Student: The target is a protein containing a DUF4258 domain, with this sequence: MSGKDHVWLDDIIEAIQGGGVRITDHAYEEANADRLKFDEIYFSALLGEVIEEYQDDSPYPSVLIFGQTFGGDPIHSVWAYNETNRWAVLITVYRPDPNLWIGCKVRKR

The starting binder is an antibody Fv, numbered sequentially along each chain: VH: QVQLVQSGAEVKKPGASVKVSCKASGYGFKRHDIHWVRQAPGQGLEWMGYIDPYDGGTEYNQKFKDRVTMTRDTSTSTVYMELSSLRSEDTAVYYCARERLGEYSFDYWGQGTLVTVSS VL: DVVMTQSPLSLPVTLGQPASISCRSSQSLLTSNGYNSLHWFQQRPGQSPRRLIYKASYRSSGVPDRFSGSGSGTDFTLKISRVEAEDVGVYYCSQRYQSPITFGGGTKVEIK

A model of the two together, with the target as the first chain:
Amino acid sequence: MSGKDHVWLDDIIEAIQGGGVRITDHAYEEANADRLKFDEIYFSALLGEVIEEYQDDSPYPSVLIFGQTFGGDPIHSVWAYNETNRWAVLITVYRPDPNLWIGCKVRKR
Amino acid sequence: QVQLVQSGAEVKKPGASVKVSCKASGYGFKRHDIHWVRQAPGQGLEWMGYIDPYDGGTEYNQKFKDRVTMTRDTSTSTVYMELSSLRSEDTAVYYCARERLGEYSFDYWGQGTLVTVSS
Amino acid sequence: DVVMTQSPLSLPVTLGQPASISCRSSQSLLTSNGYNSLHWFQQRPGQSPRRLIYKASYRSSGVPDRFSGSGSGTDFTLKISRVEAEDVGVYYCSQRYQSPITFGGGTKVEIK
Repeated sequence: MSGKDHVWLDDIIEAIQGGGVRITDHAYEEANADRLKFDEIYFSALLGEVIEEYQDDSPYPSVLIFGQTFGGDPIHSVWAYNETNRWAVLITVYRPDPNLWIGCKVRKR
Repeated sequence: QVQLVQSGAEVKKPGASVKVSCKASGYGFKRHDIHWVRQAPGQGLEWMGYIDPYDGGTEYNQKFKDRVTMTRDTSTSTVYMELSSLRSEDTAVYYCARERLGEYSFDYWGQGTLVTVSS
Repeated sequence: DVVMTQSPLSLPVTLGQPASISCRSSQSLLTSNGYNSLHWFQQRPGQSPRRLIYKASYRSSGVPDRFSGSGSGTDFTLKISRVEAEDVGVYYCSQRYQSPITFGGGTKVEIK
């Protein structure tokens, strides 16, 4: 399998399902600020769609996933995958602003 | 350690163009938009526009639309702002600033580039 | 364009005392997600701006807890609970609610 970004998504999903998740301090604060519970964040990622890919992220490449809360509200989350320990890392999570995003997937210009 | 390092000061004559660079380091370059904000001597802050390094998309303040061009080079993690048809009122410090994804505001700023337009 | 009006323009303060800066927008900055797209920056003499507060009330990493933001809609306040010498500079509010992004005129904080 040579699809570098497809491997990441599958690895991220597998890590979340197996409980191998690290939440950065920043993402924890953002989740609280946007009143997002972690079970909804995981749900949104597991059923979500990758809408942007950040291969130059440090220390690990990351992806922006569009998903939804249990109630269907849009969520954006940025996830990385640590291949060494096989953990998914939640870097960022927030509710996308519809004034700045078309359909919550494409940036308005 | 996020850094935005800008090119050096420039002195230009009216009617010329200037191209200011902003090299990003310490973060995922494509994940965060880069804005340009200028500050005339003794004055406040004025937004000029931004570029999305992910796809190169731009939005410009209408005031500058016909004179400003923003570009990026993903291989060097660098954005550029070019302002043409310079006037004396374009004398200012020009800042690049990063908009952290999801925060909708400028969390890191470059050191600024003084552009002086004089005859 | 959204007009951002700050007051006061100049704010002399005594070390260790509180300071308060007002920012008013010409229209509501409250988004449908329930946050306000209002942000605060500090510019120390001779330096680039530095973000203090985003979304009206969230303190940026590394910003001392003596800084706080409050308000909603059109009226916002930045407070410094105990002014220190390093707090000298010009403070700006800005909105990212709609294009073009606009800033307040600034409030110059000085130690008297």

Where does it sit on the target?

Tutor: Across a helix carrying H26, E30 and D34, strands carrying Y54, V78 and Y94, and loops that include D56, D57, R95 to L100 and R107 to R109. Every structure and binding change here is a computational prediction, not an observation.

Student: What happens in the first trial, heavy E103Q?

Tutor: It is predicted to bind better and becomes the current lead. This CDR-H3 glutamate hydrogen-bonds to target H26 but lies near target E30, another negative charge. Glutamine instead packs against E30 and hydrogen-bonds to it, so relief of repulsion is the likely gain. Heavy R100 also moves its hydrogen bond from target H26 to T92.

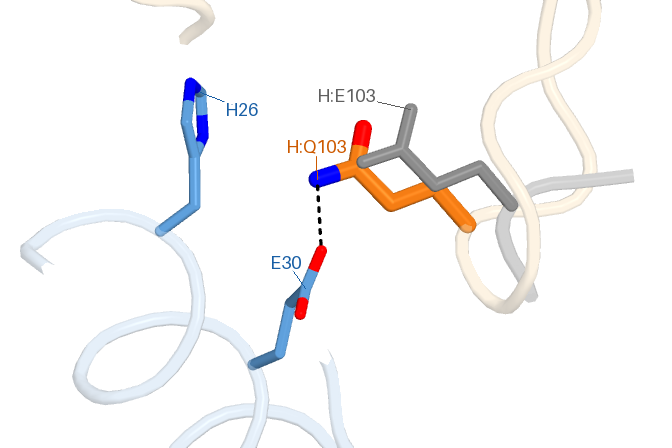
Heavy E103Q near target H26 and E30, with the old side chain gray, the new one orange and target residues blue. These views use one predicted model apiece and draw its polar contacts as dashes; some don't hold up in repeat predictions, and the text doesn't count them.

Student: How about heavy K30S+Y54M+Q103M?

Tutor: That design is far less likely to bind, by the model, and is dropped. In the current lead, heavy K30 grazes target Y54, heavy Y54 lies against target E52 and Y54 and hydrogen-bonds to the E53 backbone, and heavy Q103 bonds to target E30. Methionine would give up those side-chain bonds, but the mutant has no reliable pose, and no single mutation can be blamed.

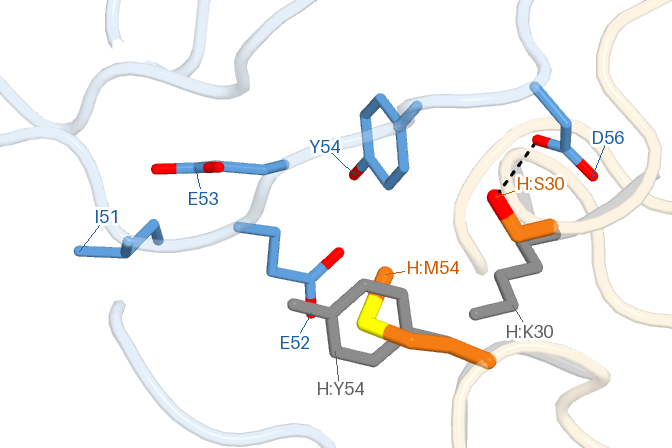
Heavy Y54M and K30S beside target I51 to Y54 and D56.

Student: And heavy D33I, in CDR-H1?

Tutor: Predicted binding is about the same, so the current lead stays. The aspartate forms a salt bridge with target R107, which isoleucine only brushes. That bridge seems dispensable, perhaps because heavy D52 also pairs with R107.

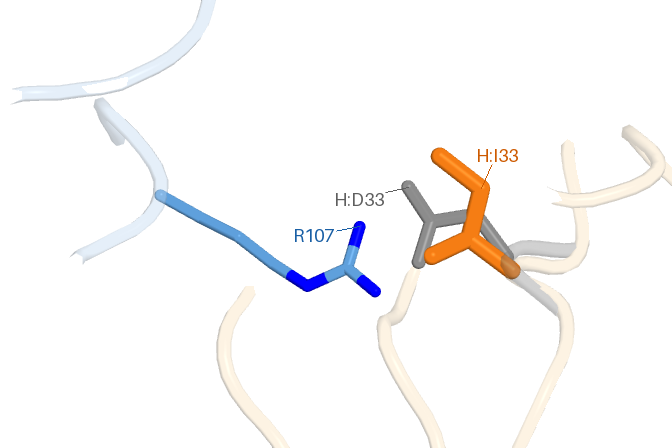
Heavy D33I next to target R107.

Student: What does heavy R31N do?

Tutor: It is strongly disfavored by the calculation. This CDR-H1 arginine packs against target Y54 and V78 and makes a salt bridge to D57. Short, neutral asparagine keeps only the Y54 contact. Although the heavy K30 backbone picks up a bond to target D57, arginine's reach and charge appear to matter more, and it stays.

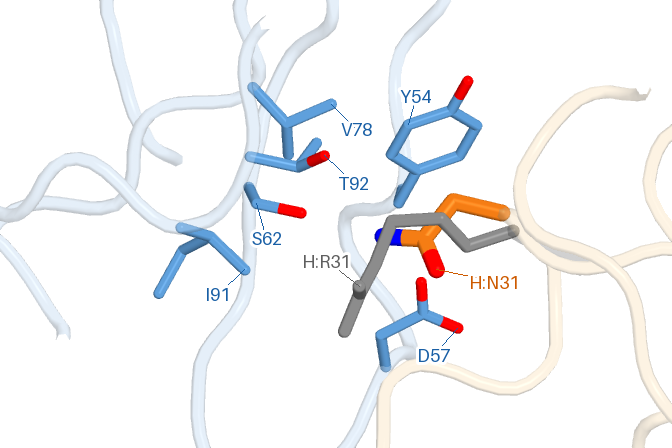
Heavy R31N among target Y54, D57, V78 and their neighbors.

Student: What about light Y35N?

Tutor: The model makes it more likely to bind, and it is carried forward. In CDR-L1, the tyrosine hydrogen-bonds to target D97, while asparagine bonds to D34 and R35 at the end of the helix. A compact amide that both donates and accepts hydrogen bonds plausibly suits that spot.

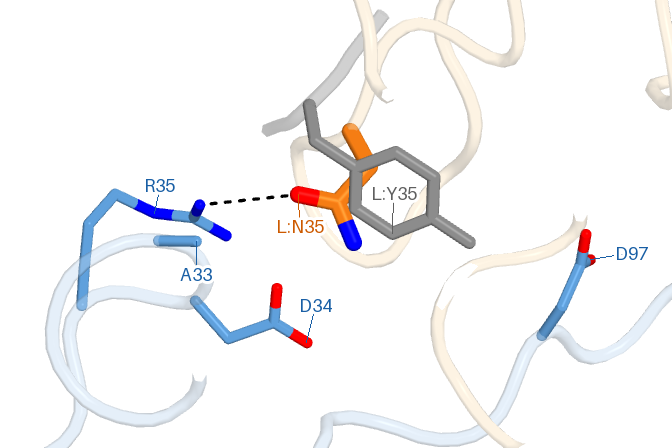
Light Y35N with target A33, D34, R35 and D97.

Student: Suppose we make heavy G102L.

Tutor: That is predicted to bind worse and is not kept. The CDR-H3 glycine hardly meets target Y94, whereas leucine packs against target L100, W101 and R107. But the bonds from heavy R100 to target T92 and from heavy Q103 to target E30 disappear. The added bulk probably shifts the loop, costing more than the new packing repays.

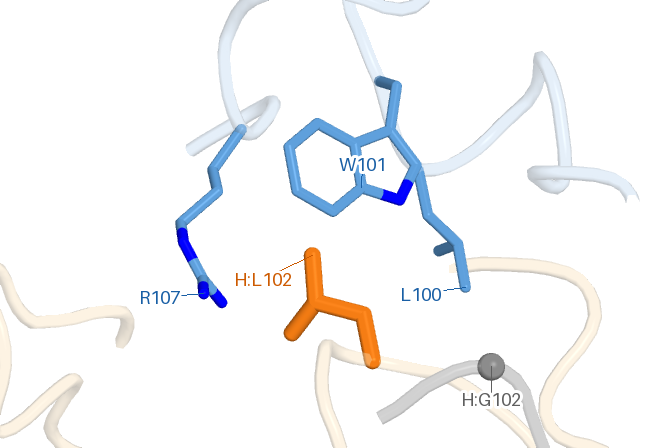
Heavy G102L near target L100, W101 and R107, with the old binder overlaid on the new pose.

Student: How does heavy K30Q+Y54M with light R96A fare?

Tutor: The calculation heavily disfavors it, so the current lead stands. Heavy Q30 gains packing and a backbone bond with target D56. However, heavy M54 touches only target Y54, losing E52 and E53, and light A96 in CDR-L3 gives up arginine's packing on target L100. Heavy Y104 also loses its bonds to the backbone of target R95 and D97. These losses may add up, but the mutations' shares cannot be separated.

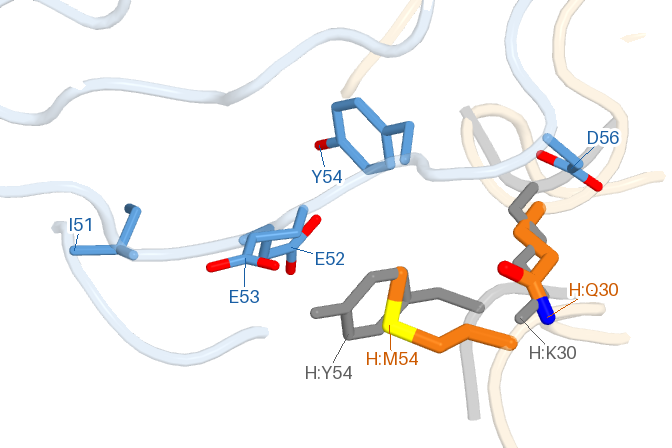
Heavy Y54M and K30Q beside target I51 to Y54 and D56.

Student: And light N33Q+N35D+R96V?

Tutor: It is predicted to bind much worse and is set aside. In the current lead, light N33 hydrogen-bonds to target R35 and the backbone of R95 and P96, light N35 bonds to target D34 and R35, and light R96 rests on target L100. No trustworthy pose emerges for the mutant. A longer amide might misfit, or the new aspartate might repel target D34, but those are guesses.

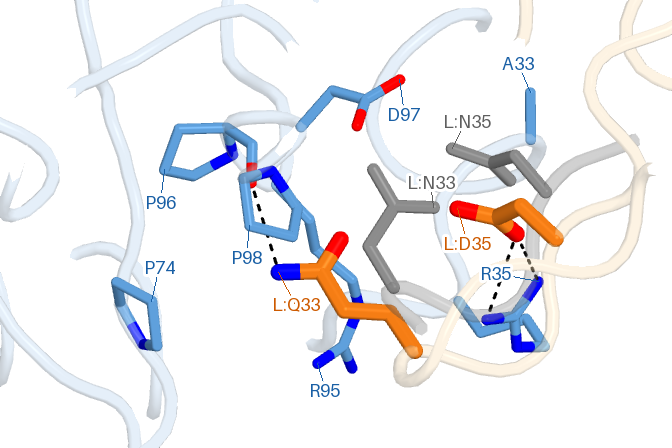
Light N33Q and N35D near target A33, R35 and R95 to P98.

Student: What comes of heavy Y54I?

Tutor: The calculation is essentially indifferent, and tyrosine stays. At this CDR-H2 position, isoleucine still packs on target Y54 but leaves E52 and E53. Meanwhile the backbone of heavy F29 and K30 forms bonds to target D56, which may compensate. The ring seems replaceable, so its loss alone need not explain the trials containing heavy Y54M.

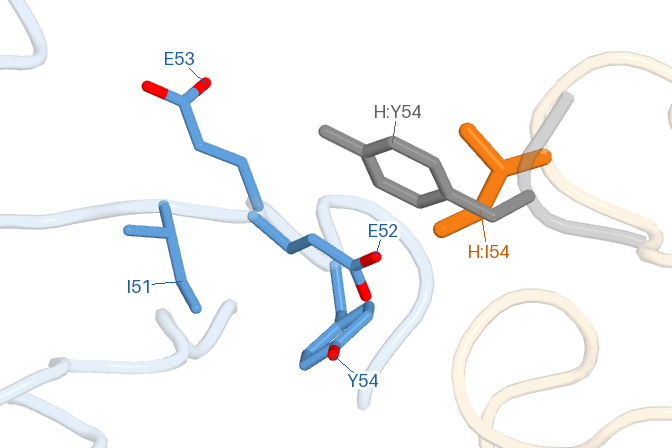
Heavy Y54I against target I51 to Y54.

Student: What about light R96K?

Tutor: By the model, it is less likely to bind, so arginine remains. Lysine preserves the charge but scarcely reaches target L100, against which arginine packs. The position probably depends on arginine's length and broad, flat tip.

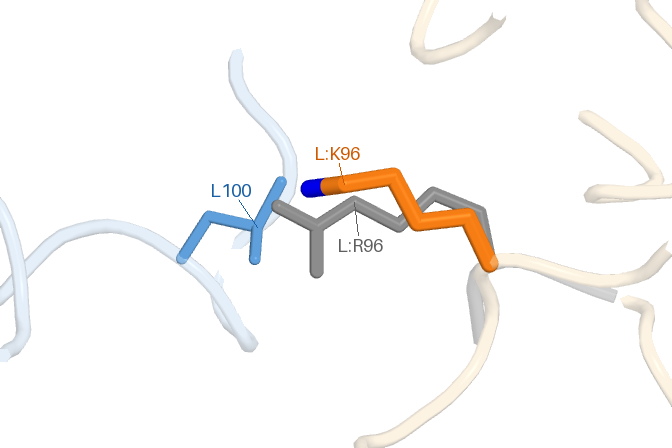
Light R96K beside target L100.

Student: And heavy T58S?

Tutor: Predicted binding hardly changes, and the mutation is not adopted. Threonine and serine both merely skim target R109 from CDR-H2, so the missing methyl group presumably has little to do.

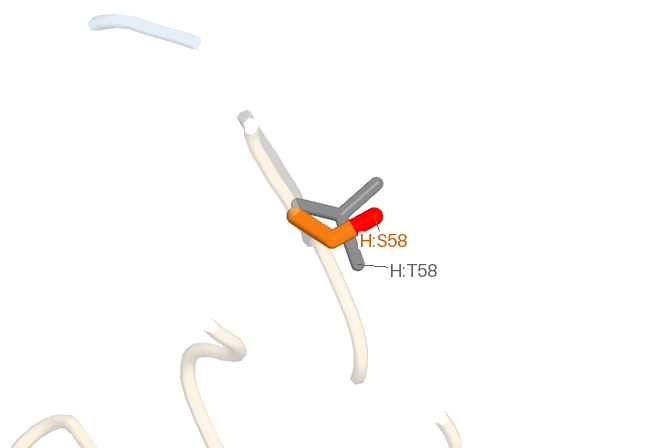
Heavy T58S, with no target residue close enough to be drawn.

Student: What follows from heavy K30S+R100Y with light Y58M?

Tutor: The combination is favored by the calculation and becomes the current lead. Where lysine made only glancing contact, heavy S30 hydrogen-bonds to target D56 through both backbone and side chain. Heavy Y100 gives up arginine's salt bridge to target E30 and bond to T92, but bonds to H26 and packs on H26 and T92. Light M58, in CDR-L2, keeps tyrosine's packing on target A33 without its hydrogen bond. Light Y54 also gains a bond to target E30. The new polar contacts may outweigh the lost ones, though no mutation can take individual credit.

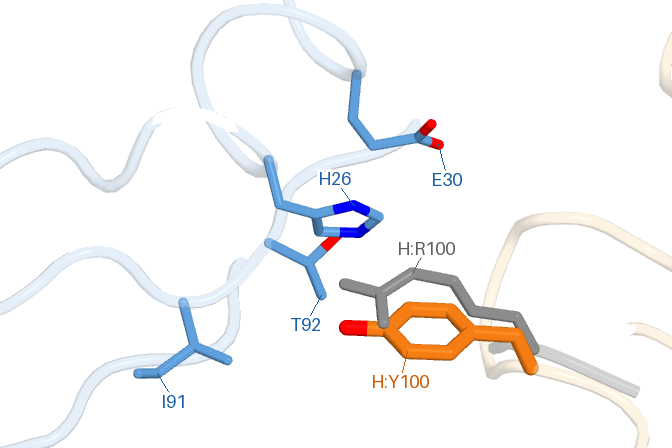
Heavy R100Y among target H26, E30, I91 and T92.

Student: How does light T31S compare?

Tutor: It is about as likely to bind, by the model, so threonine stays. Packing on target D97 becomes a hydrogen bond to it, while nearby light N33 loses its bond to the target P96 backbone. The exchange looks roughly even.

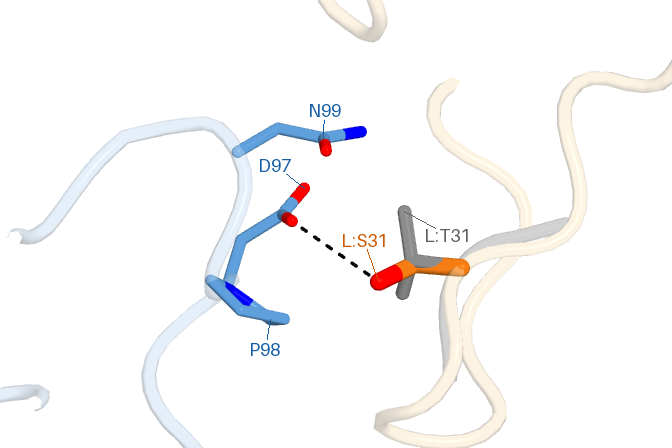
Light T31S near target D97, P98 and N99.

Student: What about heavy G28D+Y104S with light N33S?

Tutor: That design is predicted to bind far worse and is discarded. Heavy Y104 and light N33 hold the backbone of target R95 to D97 with hydrogen bonds, and the tyrosine also packs on D97 and L100. The serines barely reach this loop. Heavy D28, like the glycine, makes little contact, but brings negative charge near target D56, and the bonds from heavy F29 and S30 to D56 vanish. Any of these could contribute.

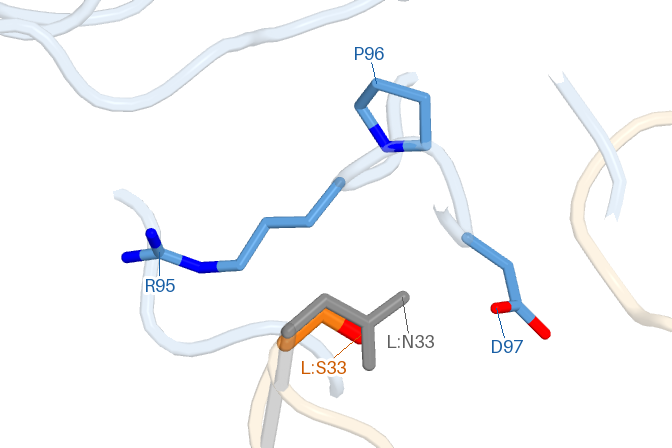
Light N33S beside target R95, P96 and D97.

Student: What does heavy L101F give?

Tutor: The calculation disfavors it, and leucine stays. From CDR-H3, leucine packs on target Y54 and Y94. Phenylalanine leaves Y54 and touches L64, V78, Y94 and W101, while heavy R31 loses packing on target D57 and heavy Y100 on target T92. The larger ring may be displacing its neighbors.

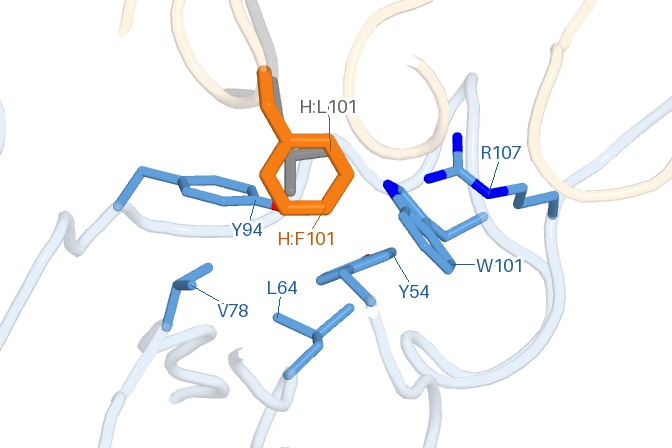
Heavy L101F among target Y54, L64, V78, Y94 and W101.

Student: And heavy R31I?

Tutor: It is less likely to bind, by the model, and is not kept. Isoleucine packs on target Y54 and D57, but loses the V78 contact and the salt bridge, as asparagine does. Heavy Y104 also loses its bond to the target R95 backbone. Both replacements suggest that this position needs length and positive charge.

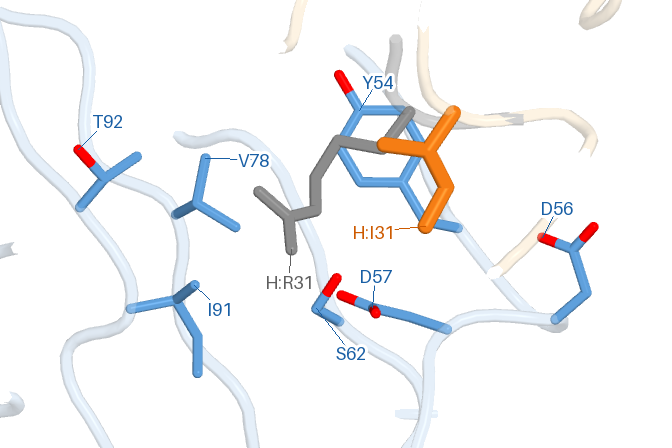
Heavy R31I among target Y54, D56, D57 and V78.

Student: Which design is best overall?

Tutor: The one with heavy K30S+R100Y+E103Q and light Y35N+Y58M. It is predicted to bind far better than the start, with a confidently modelled interface: VH: QVQLVQSGAEVKKPGASVKVSCKASGYGFSRHDIHWVRQAPGQGLEWMGYIDPYDGGTEYNQKFKDRVTMTRDTSTSTVYMELSSLRSEDTAVYYCAREYLGQYSFDYWGQGTLVTVSS VL: DVVMTQSPLSLPVTLGQPASISCRSSQSLLTSNGNNSLHWFQQRPGQSPRRLIYKASMRSSGVPDRFSGSGSGTDFTLKISRVEAEDVGVYYCSQRYQSPITFGGGTKVEIK

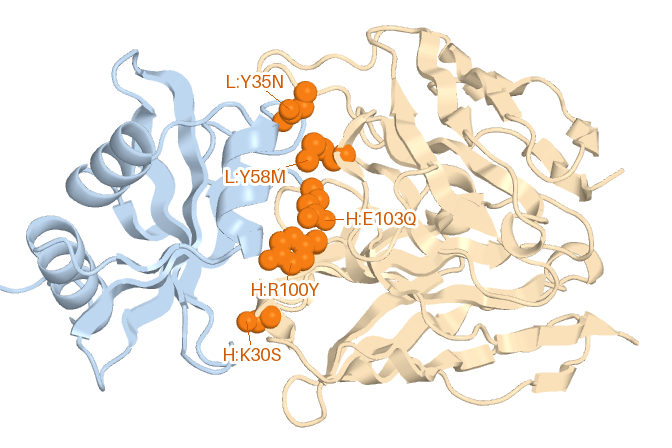
The whole final complex, with the target pale blue, the binder pale orange and side chains that differ from the start as orange spheres.

Student: So what does this target want from a binder?

Tutor: The predictions favor a long, positive arginine at heavy 31, reaching target D57 and V78, and another at light 96, lying against target L100. Along the acidic helix they favor neutral amides: glutamine at heavy 103 for target E30, and asparagine at light 35 for target D34 and R35. In CDR-H3, they prefer leucine at heavy 101 and glycine at heavy 102.

Heavy S30, heavy Y100 and light M58 are supported only as a group. Heavy Y104 and light N33, which hold the target R95 to D97 backbone, look worth preserving, though neither is changed alone. Heavy 33, 54 and 58 and light 31 each tolerate the single substitution tried.

The predictions argue against negative charge at heavy 103, shortening either key arginine, and extra bulk at heavy 101 or 102, where new packing comes at the expense of existing contacts.